# Designing an antibody against a bacterial RNA-binding protein

Our target is a bacterial RNA-binding protein: MCQMNVVLKKNGGQEKIMENVTHLEVTGEGVLVSTFFEDPKLVKSAWVKSIDFLGGTVTLNKKAADNG

We start from this antibody Fv, numbered sequentially along each chain: VH: QVQLVQSGAEVKKPGASVKVSCKASGYTLKYAYINWMRQAPGQGLEWMGWIKFRNGGTTYADKFQGRVTFTLDTSISTAYMELSRLRSDDTAVYYCARSYYFNFYRFKYWGQGTLVTVSS VL: DVVMTQSPLSLPVTLGQPASISCRSSQSLLNSYGLNLLHWYLQKPGQSPQLLIYLASNRASGVPDRFSGSGSGTDFTLKISRVEAEDVGVYYCMQSIQDPYTFGQGTKLEIK

Folding the sequences together gives this model.
């Protein structure tokens, strides 16, 4: 079973959003994450920066100023 | 805090319709399904169907197809169940419950129930 | 439709003693991920049902560890290791493998 840790990139580190994530959905409002067990969380205005499949980590960024 | 708050008890005559409301809360609500169940006095639970909060899509259990309608008012985060052509065996407590596709439709959050009594 | 059959339907238990409730389905509840889509609810007197066990064996938040679920495929069991007064109510199993989602008939647990 594929289970991922989801973190949000921040200045000076990262914020843990959810562990053991089994569902991740990119939406118009951001990134929705859930486990089999926990209520879903919506990380508003976020996008998927990277997925490390071997490390089991998805890194999110928040939308910043538009760089074109 | 996730909550589901239902409208109050109703007494109806056979042949009438009833509309039960279910006001939901929580910021992930738009990704949820609102399910409807009923429970006749002294009896078990029966699933009636769901409505997707995201787009108003519905599924009705075959037994209720043609008599039940689910609707939404997204501006007040409220789902509605309307059951028409009521008969005495529609007397039951009606429940709404919240579920998600990705955690396999289990019902973690339930409304408090709405008693609908159908009597002549 | 998937038929869910509980036994017993009435379960008088002495406080502090174990209790066991069986649930059988007319077809397998195992999905393609290897998960059993079988859930247990407790309806205490005068209350809405509350989720107790999900996916056959996982306790919902706040549920004491004296409750456990087991089984796979078509045969499932809910156990209470030591019954307490607050455990009184009707226990339902439910399948979510396919619509219409269906419940067992209920097992009424009472203190004798």
């Amino acid at each position: 079973m594929c289970q991922m840790n989801v973190v949000l990139k921040k200045n000076g580190g990262q914020e843990k959003i959810m562990e053991n994530v089994t569902h991740l959905e990119v939406t118009g409002e951001g990134v929705l994450v859930s486990t089999f067990f926990e209520d879903p969380k919506l990380v508003k205005s976020a996008w998927v920066k990277s997925i490390d499949f071997l490390g089991g980590t998805v890194t999110l960024n928040k939308k910043a100023a538009d760089n074109g | 805090q996730v909550q589901l708050v239902q409208s109050g008890a109703e007494v109806k005559k056979p042949g009438a319709s009833v509309k039960v409301s279910c006001k939901a809360s929580g910021y992930t609500l738009k990704y949820a399904y609102i399910n409807w169940m009923r429970q006749a006095p002294g009896q078990g639970l029966e699933w009636m169907g769901w409505i997707k909060f995201r787009n108003g899509g519905t599924t009705y259990a075959d037994k209720f197809q043609g008599r039940v309608t689910f609707t939404l008012d997204t501006s007040i985060s409220t789902a509605y169940m309307e059951l028409s052509r009521l008969r005495s065996d529609d007397t039951a407590v009606y429940y709404c419950a919240r579920s998600y596709y990705f955690n396999f439709y289990r019902f973690k959050y339930w409304g408090q129930g709405t008693l609908v009594t159908v009597s002549s | 439709d998937v038929v869910m059959t509980q036994s017993p339907l009435s379960l008088p238990v002495t406080l502090g003693q174990p209790a066991s409730i069986s649930c059988r389905s007319s077809q397998s509840l195992l999905n393609s991920y290897g998960l059993n889509l079988l859930h247990w609810y407790l309806q205490k007197p005068g209350q809405s049902p509350q989720l107790l066990i999900y996916l056959a064996s996982n306790r919902a938040s706040g549920v004491p560890d004296r409750f456990s679920g087991s089984g796979s495929g078509t045969d499932f069991t809910l156990k209470i290791s030591r019954v307490e007064a607050e455990d009184v109510g009707v226990y339902y199993c439910m399948q979510s493998i396919q619509d219409p989602y269906t419940f067992g008939q209920g097992t009424k647990l009472e203190i004798k």

Every structure and outcome here is computed, so treat each as a plausible prediction that no experiment has checked.

## The first heavy loop and the target's strands

We begin with heavy T28L/Y33T/Y105G, which is predicted to be neutral. Heavy T28 rests against target P40 and K41, and the larger leucine reaches L42 as well. The other two positions make no steady contact before or after. Heavy Y27 and light Y54 gain hydrogen bonds to the target backbone, yet the starting design remains our best so far, the incumbent.

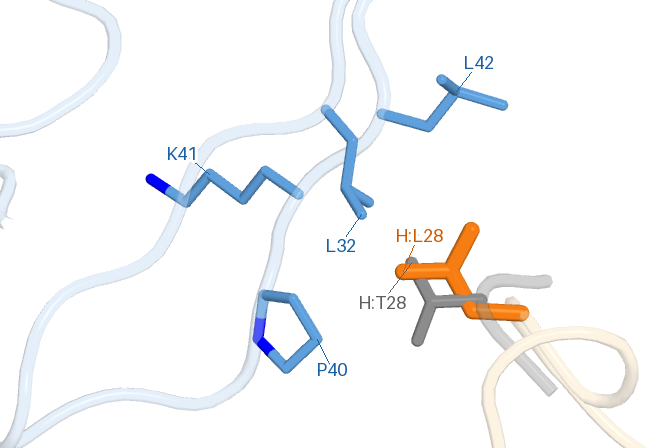
Heavy T28L near target P40, K41 and L42, with the old side chain gray, the new one orange and the target's residues blue. Here and below, any dashes link polar atoms that lie close in one sampled model; some don't hold up in repeat predictions, and the text doesn't count them.

Heavy Y31T is also expected to leave affinity about the same. The tyrosine hydrogen-bonds to target T27 and E29 and leans on L32, whereas threonine bonds to E25. The antibody shifts, losing heavy K30's salt bridge but bringing heavy Y27 and L29 against target L32, which may compensate.

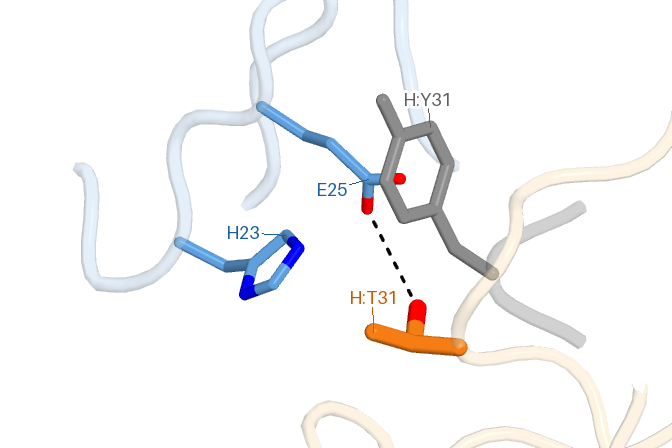
Heavy Y31T near target H23 and E25, with the old binder laid onto the new pose.

## Around the target's F36–F37 loop

Now take light Y54R, a framework change, which is predicted to be beneficial. The tyrosine lies against target F37; arginine keeps that contact and adds a hydrogen bond to the F37 backbone. Its long, positive side chain plausibly suits an aromatic residue with acidic neighbors. This mutant becomes the incumbent.

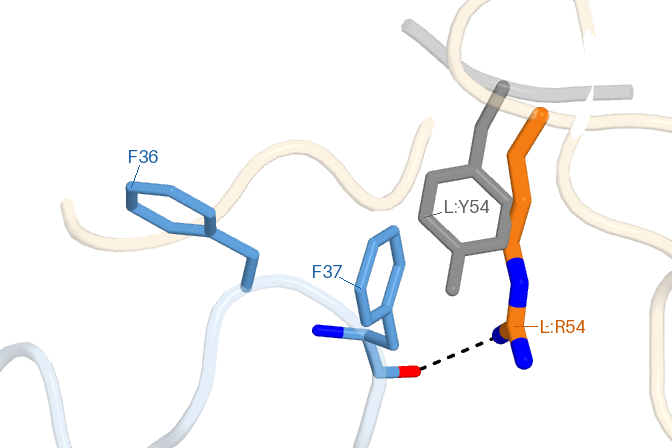
Light Y54R beside target F36 and F37.

Combining heavy Y101P/Y105G with light R54Y is expected to reduce affinity. In the incumbent, heavy Y101 touches target H23 and hydrogen-bonds to E25, while heavy Y105 lies along target F37, E38 and D39. Proline and glycine give all that up. The restored light tyrosine keeps both kinds of contact with target F37, so the backbone bond is not unique to arginine. We cannot divide the cost among these changes.

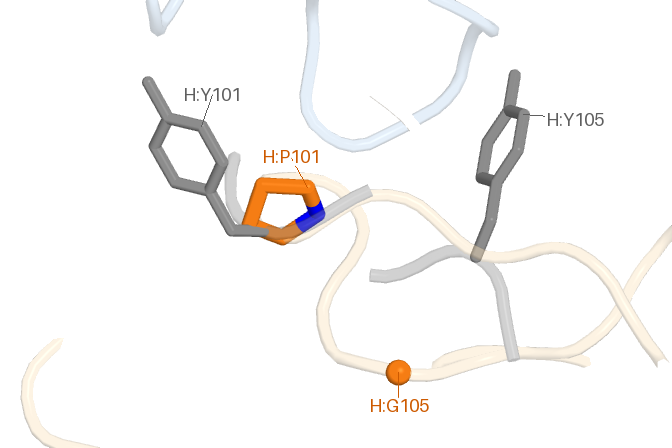
Heavy Y105G and Y101P, with the old binder laid onto the new pose.

Next, heavy Y31N/F102Y/Y105I with light Y33K is predicted to be strongly deleterious. All four original rings touch the target: heavy F102, for example, nestles among target H23, L32, S34 and P40, and light Y33 meets target M1. Losing several aromatic surfaces may be the problem, but the mutant cannot be placed reliably, so its contacts are unknown.

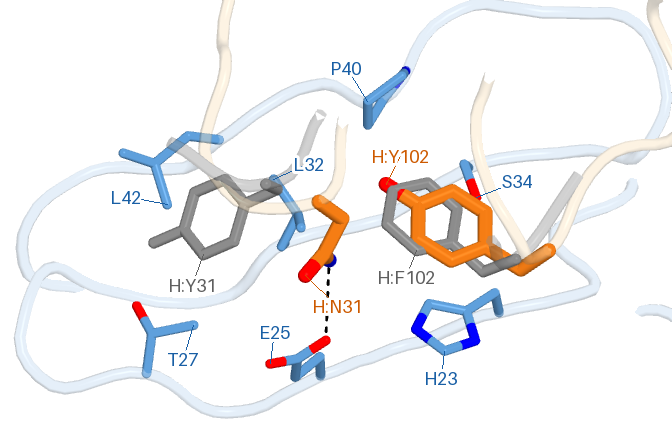
Heavy F102Y and Y31N with target H23, T27, L32, S34 and P40.

We expect reduced affinity from heavy Y101P/F102V/Y105G with light R54Y. This repeats the earlier trio and also shrinks heavy F102. Valine is probably too short to span target H23 to P40, though there is no dependable structure to confirm it.

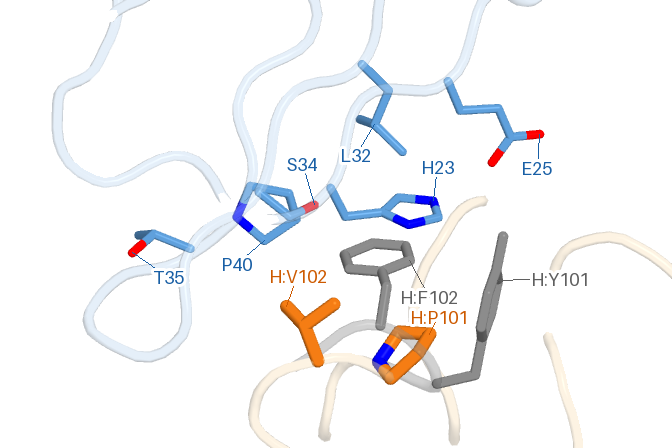
Heavy F102V and Y101P near target H23, E25, L32 and P40.

For heavy T28L/F102Y/F104L, the prediction is neutral. Heavy L28 extends contact from target P40 to K41 and L42, while heavy Y102 retains only target H23. Heavy L104 preserves the phenylalanine's contact and backbone-to-backbone hydrogen bond with target F36. Gains and losses may cancel, and the incumbent stays.

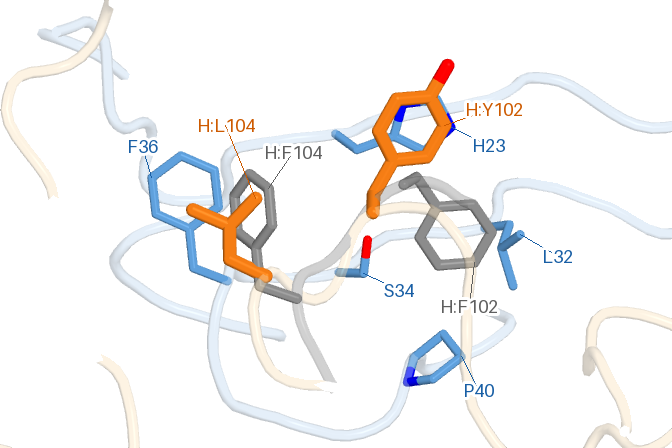
Heavy F102Y and F104L with target H23, L32, F36 and P40.

## Charged partners and aromatic contacts

Heavy N103S/K108H with light R54W is expected to reduce affinity sharply. Heavy N103 normally hydrogen-bonds to target S34, heavy K108 forms a salt bridge with target D39, and light R54 holds target F37. No trustworthy arrangement emerges for the mutant. Serine is shorter and histidine mostly uncharged, so lost reach and charge are reasonable suspects.

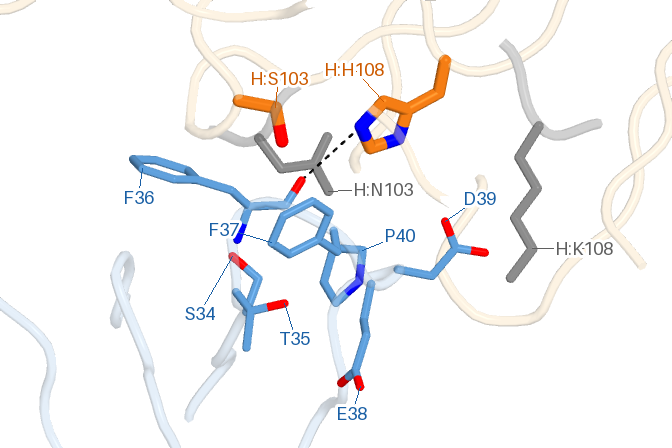
Heavy N103S and K108H along target residues S34 to P40.

Heavy Y27L/T28M/F104I plus light R54F is predicted to be deleterious. Methionine reaches target P40, K41 and L42, while heavy L27 loses the tyrosine's glancing contact. Heavy I104 lets go of target F36, and light F54 touches target F37 without a hydrogen bond. The losses along that loop may outweigh the methionine's reach.

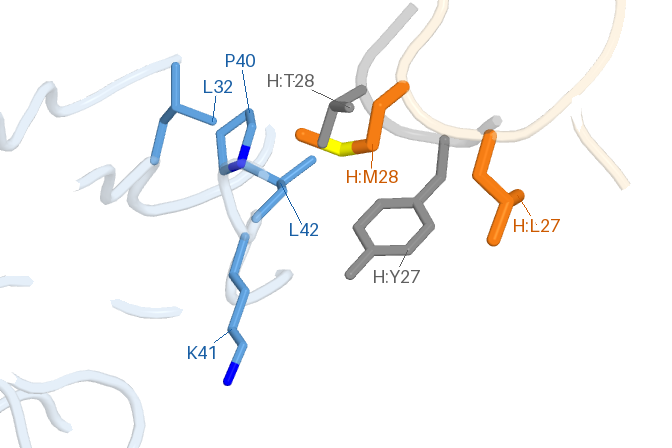
Heavy T28M and Y27L near target P40, K41 and L42.

What about heavy K30N/R54H with light Y33K/N58Y? We expect a large reduction in affinity. Heavy K30 and heavy R54 form salt bridges with target E29 and E25, respectively, and the light residues touch target M1 and F37. Removing positive charges opposite glutamates could explain the result, but the mutant's placement is too uncertain to tell.

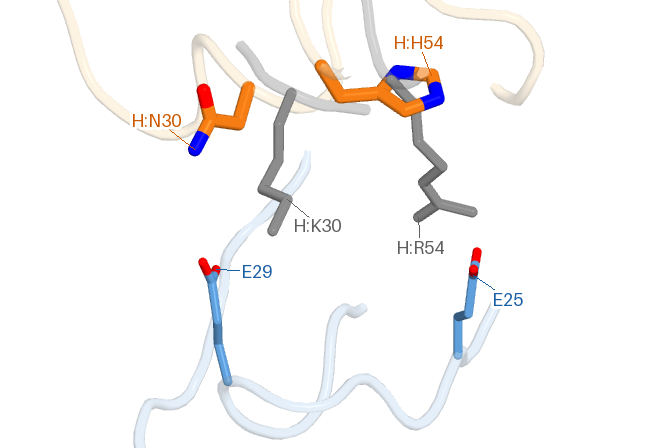
Heavy K30N and R54H with target E25 and E29.

Heavy F102N/F104W with light R54L comes out as deleterious in the prediction. A small polar amide replaces the ring beside target L32 and P40, a bulkier ring replaces the one at target F36, and leucine has no side-chain donor for target F37. Any of these could matter, and we lack a reliable complex to inspect.

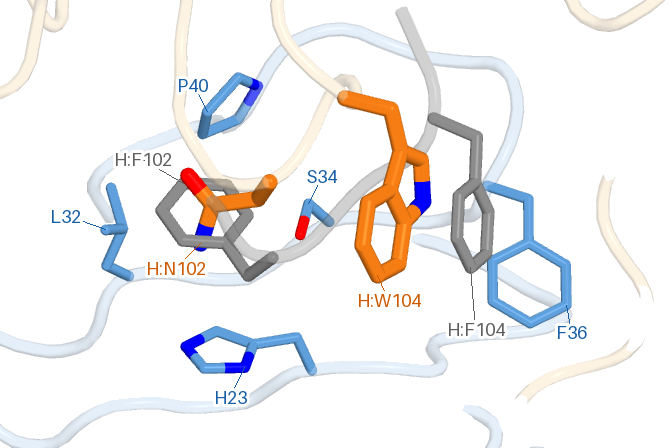
Heavy F102N and F104W near target H23, L32, F36 and P40.

Heavy Y27W/T28I/Y31I/F104W is likewise expected to reduce affinity. Nonpolar contact persists: heavy W27 meets target L42, and both isoleucines reach target L32. However, heavy I31 loses the hydrogen bonds to target T27 and E29, and heavy W104 touches target F36 without the backbone bond. The new nonpolar contacts apparently fail to compensate.

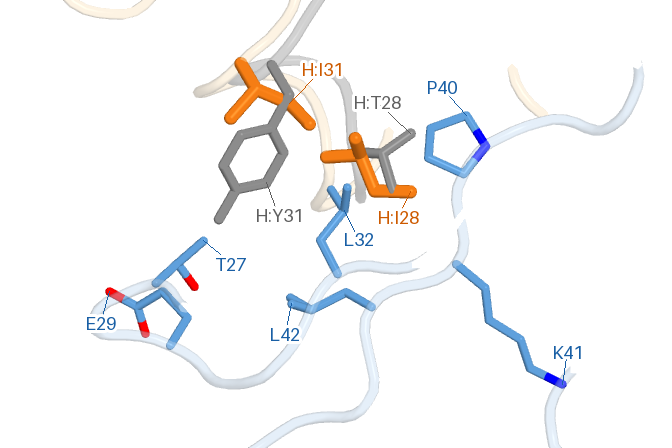
Heavy Y31I and T28I with target T27, E29, L32 and P40.

## The third heavy loop and its surroundings

Now consider heavy T28L/Y101P/F102Y/Y105G, which is predicted to be beneficial. Heavy L28 spans target P40 to L42, and heavy Y102 trades the phenylalanine's broad contacts for contact and a hydrogen bond with target H23. Heavy P101 only grazes target S34, and heavy G105 has no steady partner. Elsewhere, heavy Y27 bonds to the target L42 backbone and heavy Y100 meets target D39.

Notice that each change has already appeared in mutants predicted to be neutral or deleterious, so the combination seems to matter. All four pass into the new incumbent.

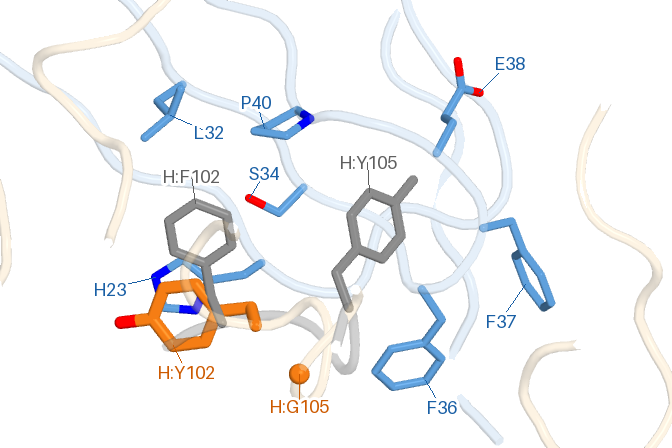
Heavy F102Y and Y105G near target H23, S34, F37 and E38.

Adding heavy F107P and light S32I/S96T is expected to enhance affinity. None of these positions steadily touches the target, before or after. Yet heavy Y102 gains target L32 and P40 while losing its H23 hydrogen bond, heavy N103 bonds to the target F36 backbone, and light Y33 leaves target M1. The effect is probably indirect, perhaps through loop shape. We carry all three forward.

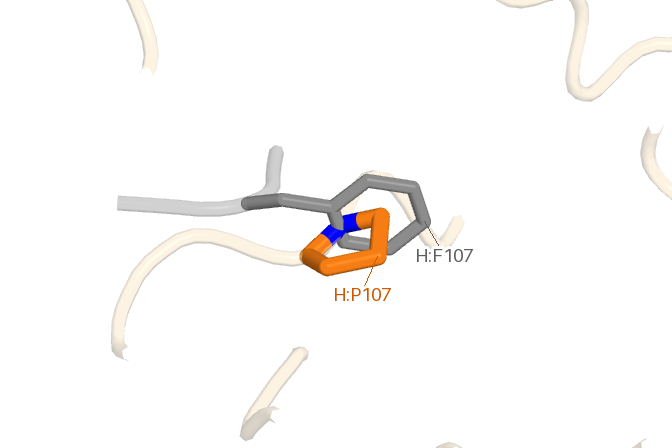
Heavy F107P, with no target residue close enough to draw.

Heavy G57E is predicted to be neutral. Neither glycine nor glutamate engages the target from this spot in the second heavy loop, so the added charge presumably finds no partner. We keep glycine.

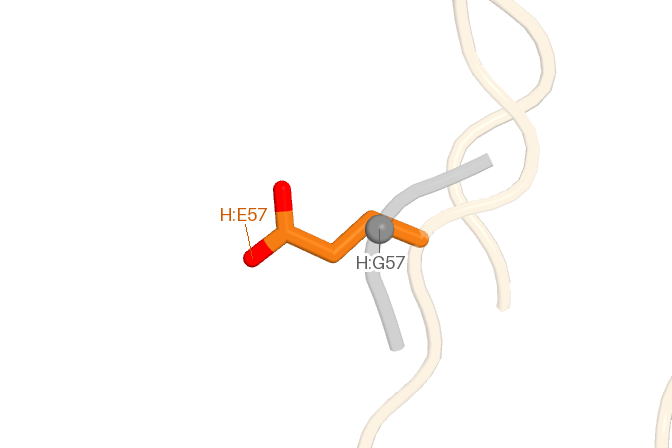
Heavy G57E, with no target residue close enough to draw.

With heavy Y102S/F104I and light N58F, expected affinity falls steeply. Serine bonds to the target T35 backbone but abandons H23, L32, S34 and P40. Isoleucine again loses target F36, and heavy N103 and R106 lose hydrogen bonds to that loop's backbone. Light F58 simply keeps the contact with target F37, which points suspicion toward the heavy changes.

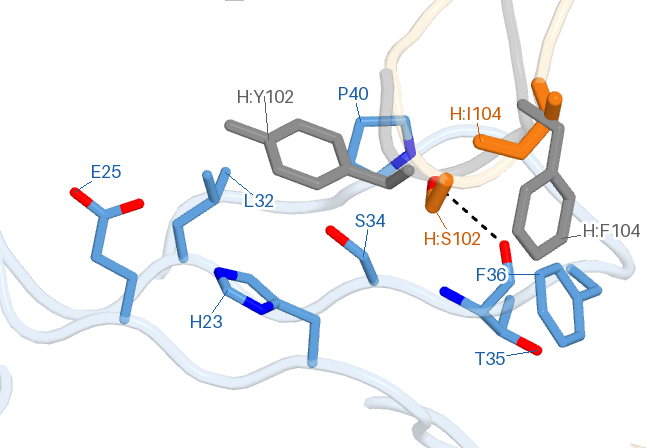
Heavy Y102S and F104I with target H23, L32, T35 and F36.

Reverting heavy L28T/Y102F and light R54Y/T96S is predicted to be strongly deleterious. Heavy F102 keeps the tyrosine's partners, and light position 96 still has none. But heavy T28 falls short of target L42, and heavy Y27 loses its bond there. Light Y54 gives up both the target F37 backbone bond and a salt bridge that arginine now makes with target E38. These losses are the likeliest explanation.

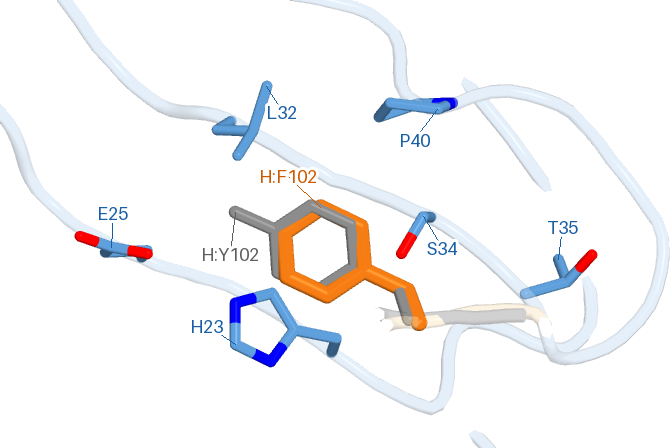
Heavy Y102F among target H23, L32, S34 and P40.

Heavy Y33V with light L37V is expected to enhance affinity. Both side chains become smaller, and neither position has a steady target contact before or after, so the contacts do not explain the gain. Both changes join the incumbent.

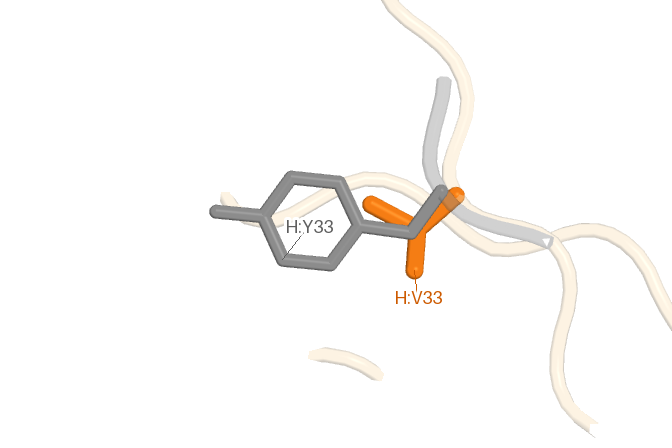
Heavy Y33V, with no target residue close enough to draw.

## The whole interface

That incumbent is our best design overall, with predicted affinity far above the start. It carries heavy T28L/Y33V/Y101P/F102Y/Y105G/F107P and light S32I/L37V/Y54R/S96T.

Here is its sequence: VH: QVQLVQSGAEVKKPGASVKVSCKASGYLLKYAVINWMRQAPGQGLEWMGWIKFRNGGTTYADKFQGRVTFTLDTSISTAYMELSRLRSDDTAVYYCARSYPYNFGRPKYWGQGTLVTVSS VL: DVVMTQSPLSLPVTLGQPASISCRSSQSLLNIYGLNVLHWYLQKPGQSPQLLIRLASNRASGVPDRFSGSGSGTDFTLKISRVEAEDVGVYYCMQTIQDPYTFGQGTKLEIK

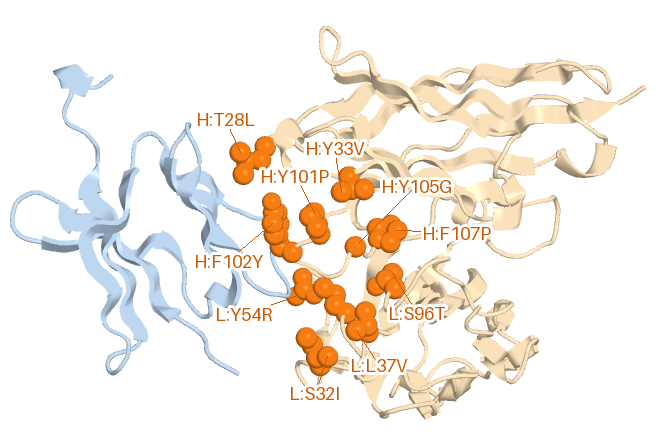
The final complex, with the target pale blue, the binder pale orange and side chains that differ from the start as orange spheres.

So what does this target want? The predictions favor an aromatic ring at heavy 102, covering target H23, L32, S34 and P40, together with leucine at heavy 28 along target P40 to L42. Target F36 suits phenylalanine at heavy 104, with leucine apparently tolerated, while heavy N103 and R106 supply hydrogen bonds to that loop's backbone.

Around this core, the predictions favor positive side chains facing acids: heavy K30, R54 and K108 opposite target E29, E25 and D39, respectively. Light R54, the only change predicted to help when tried alone, serves both target F37 and E38.

They argue against stripping those charges, putting small residues at heavy 102, or using isoleucine or tryptophan at heavy 104, although this evidence comes from combined changes. They also favor exploring positions with no direct contact, and judging each change alongside its neighbors.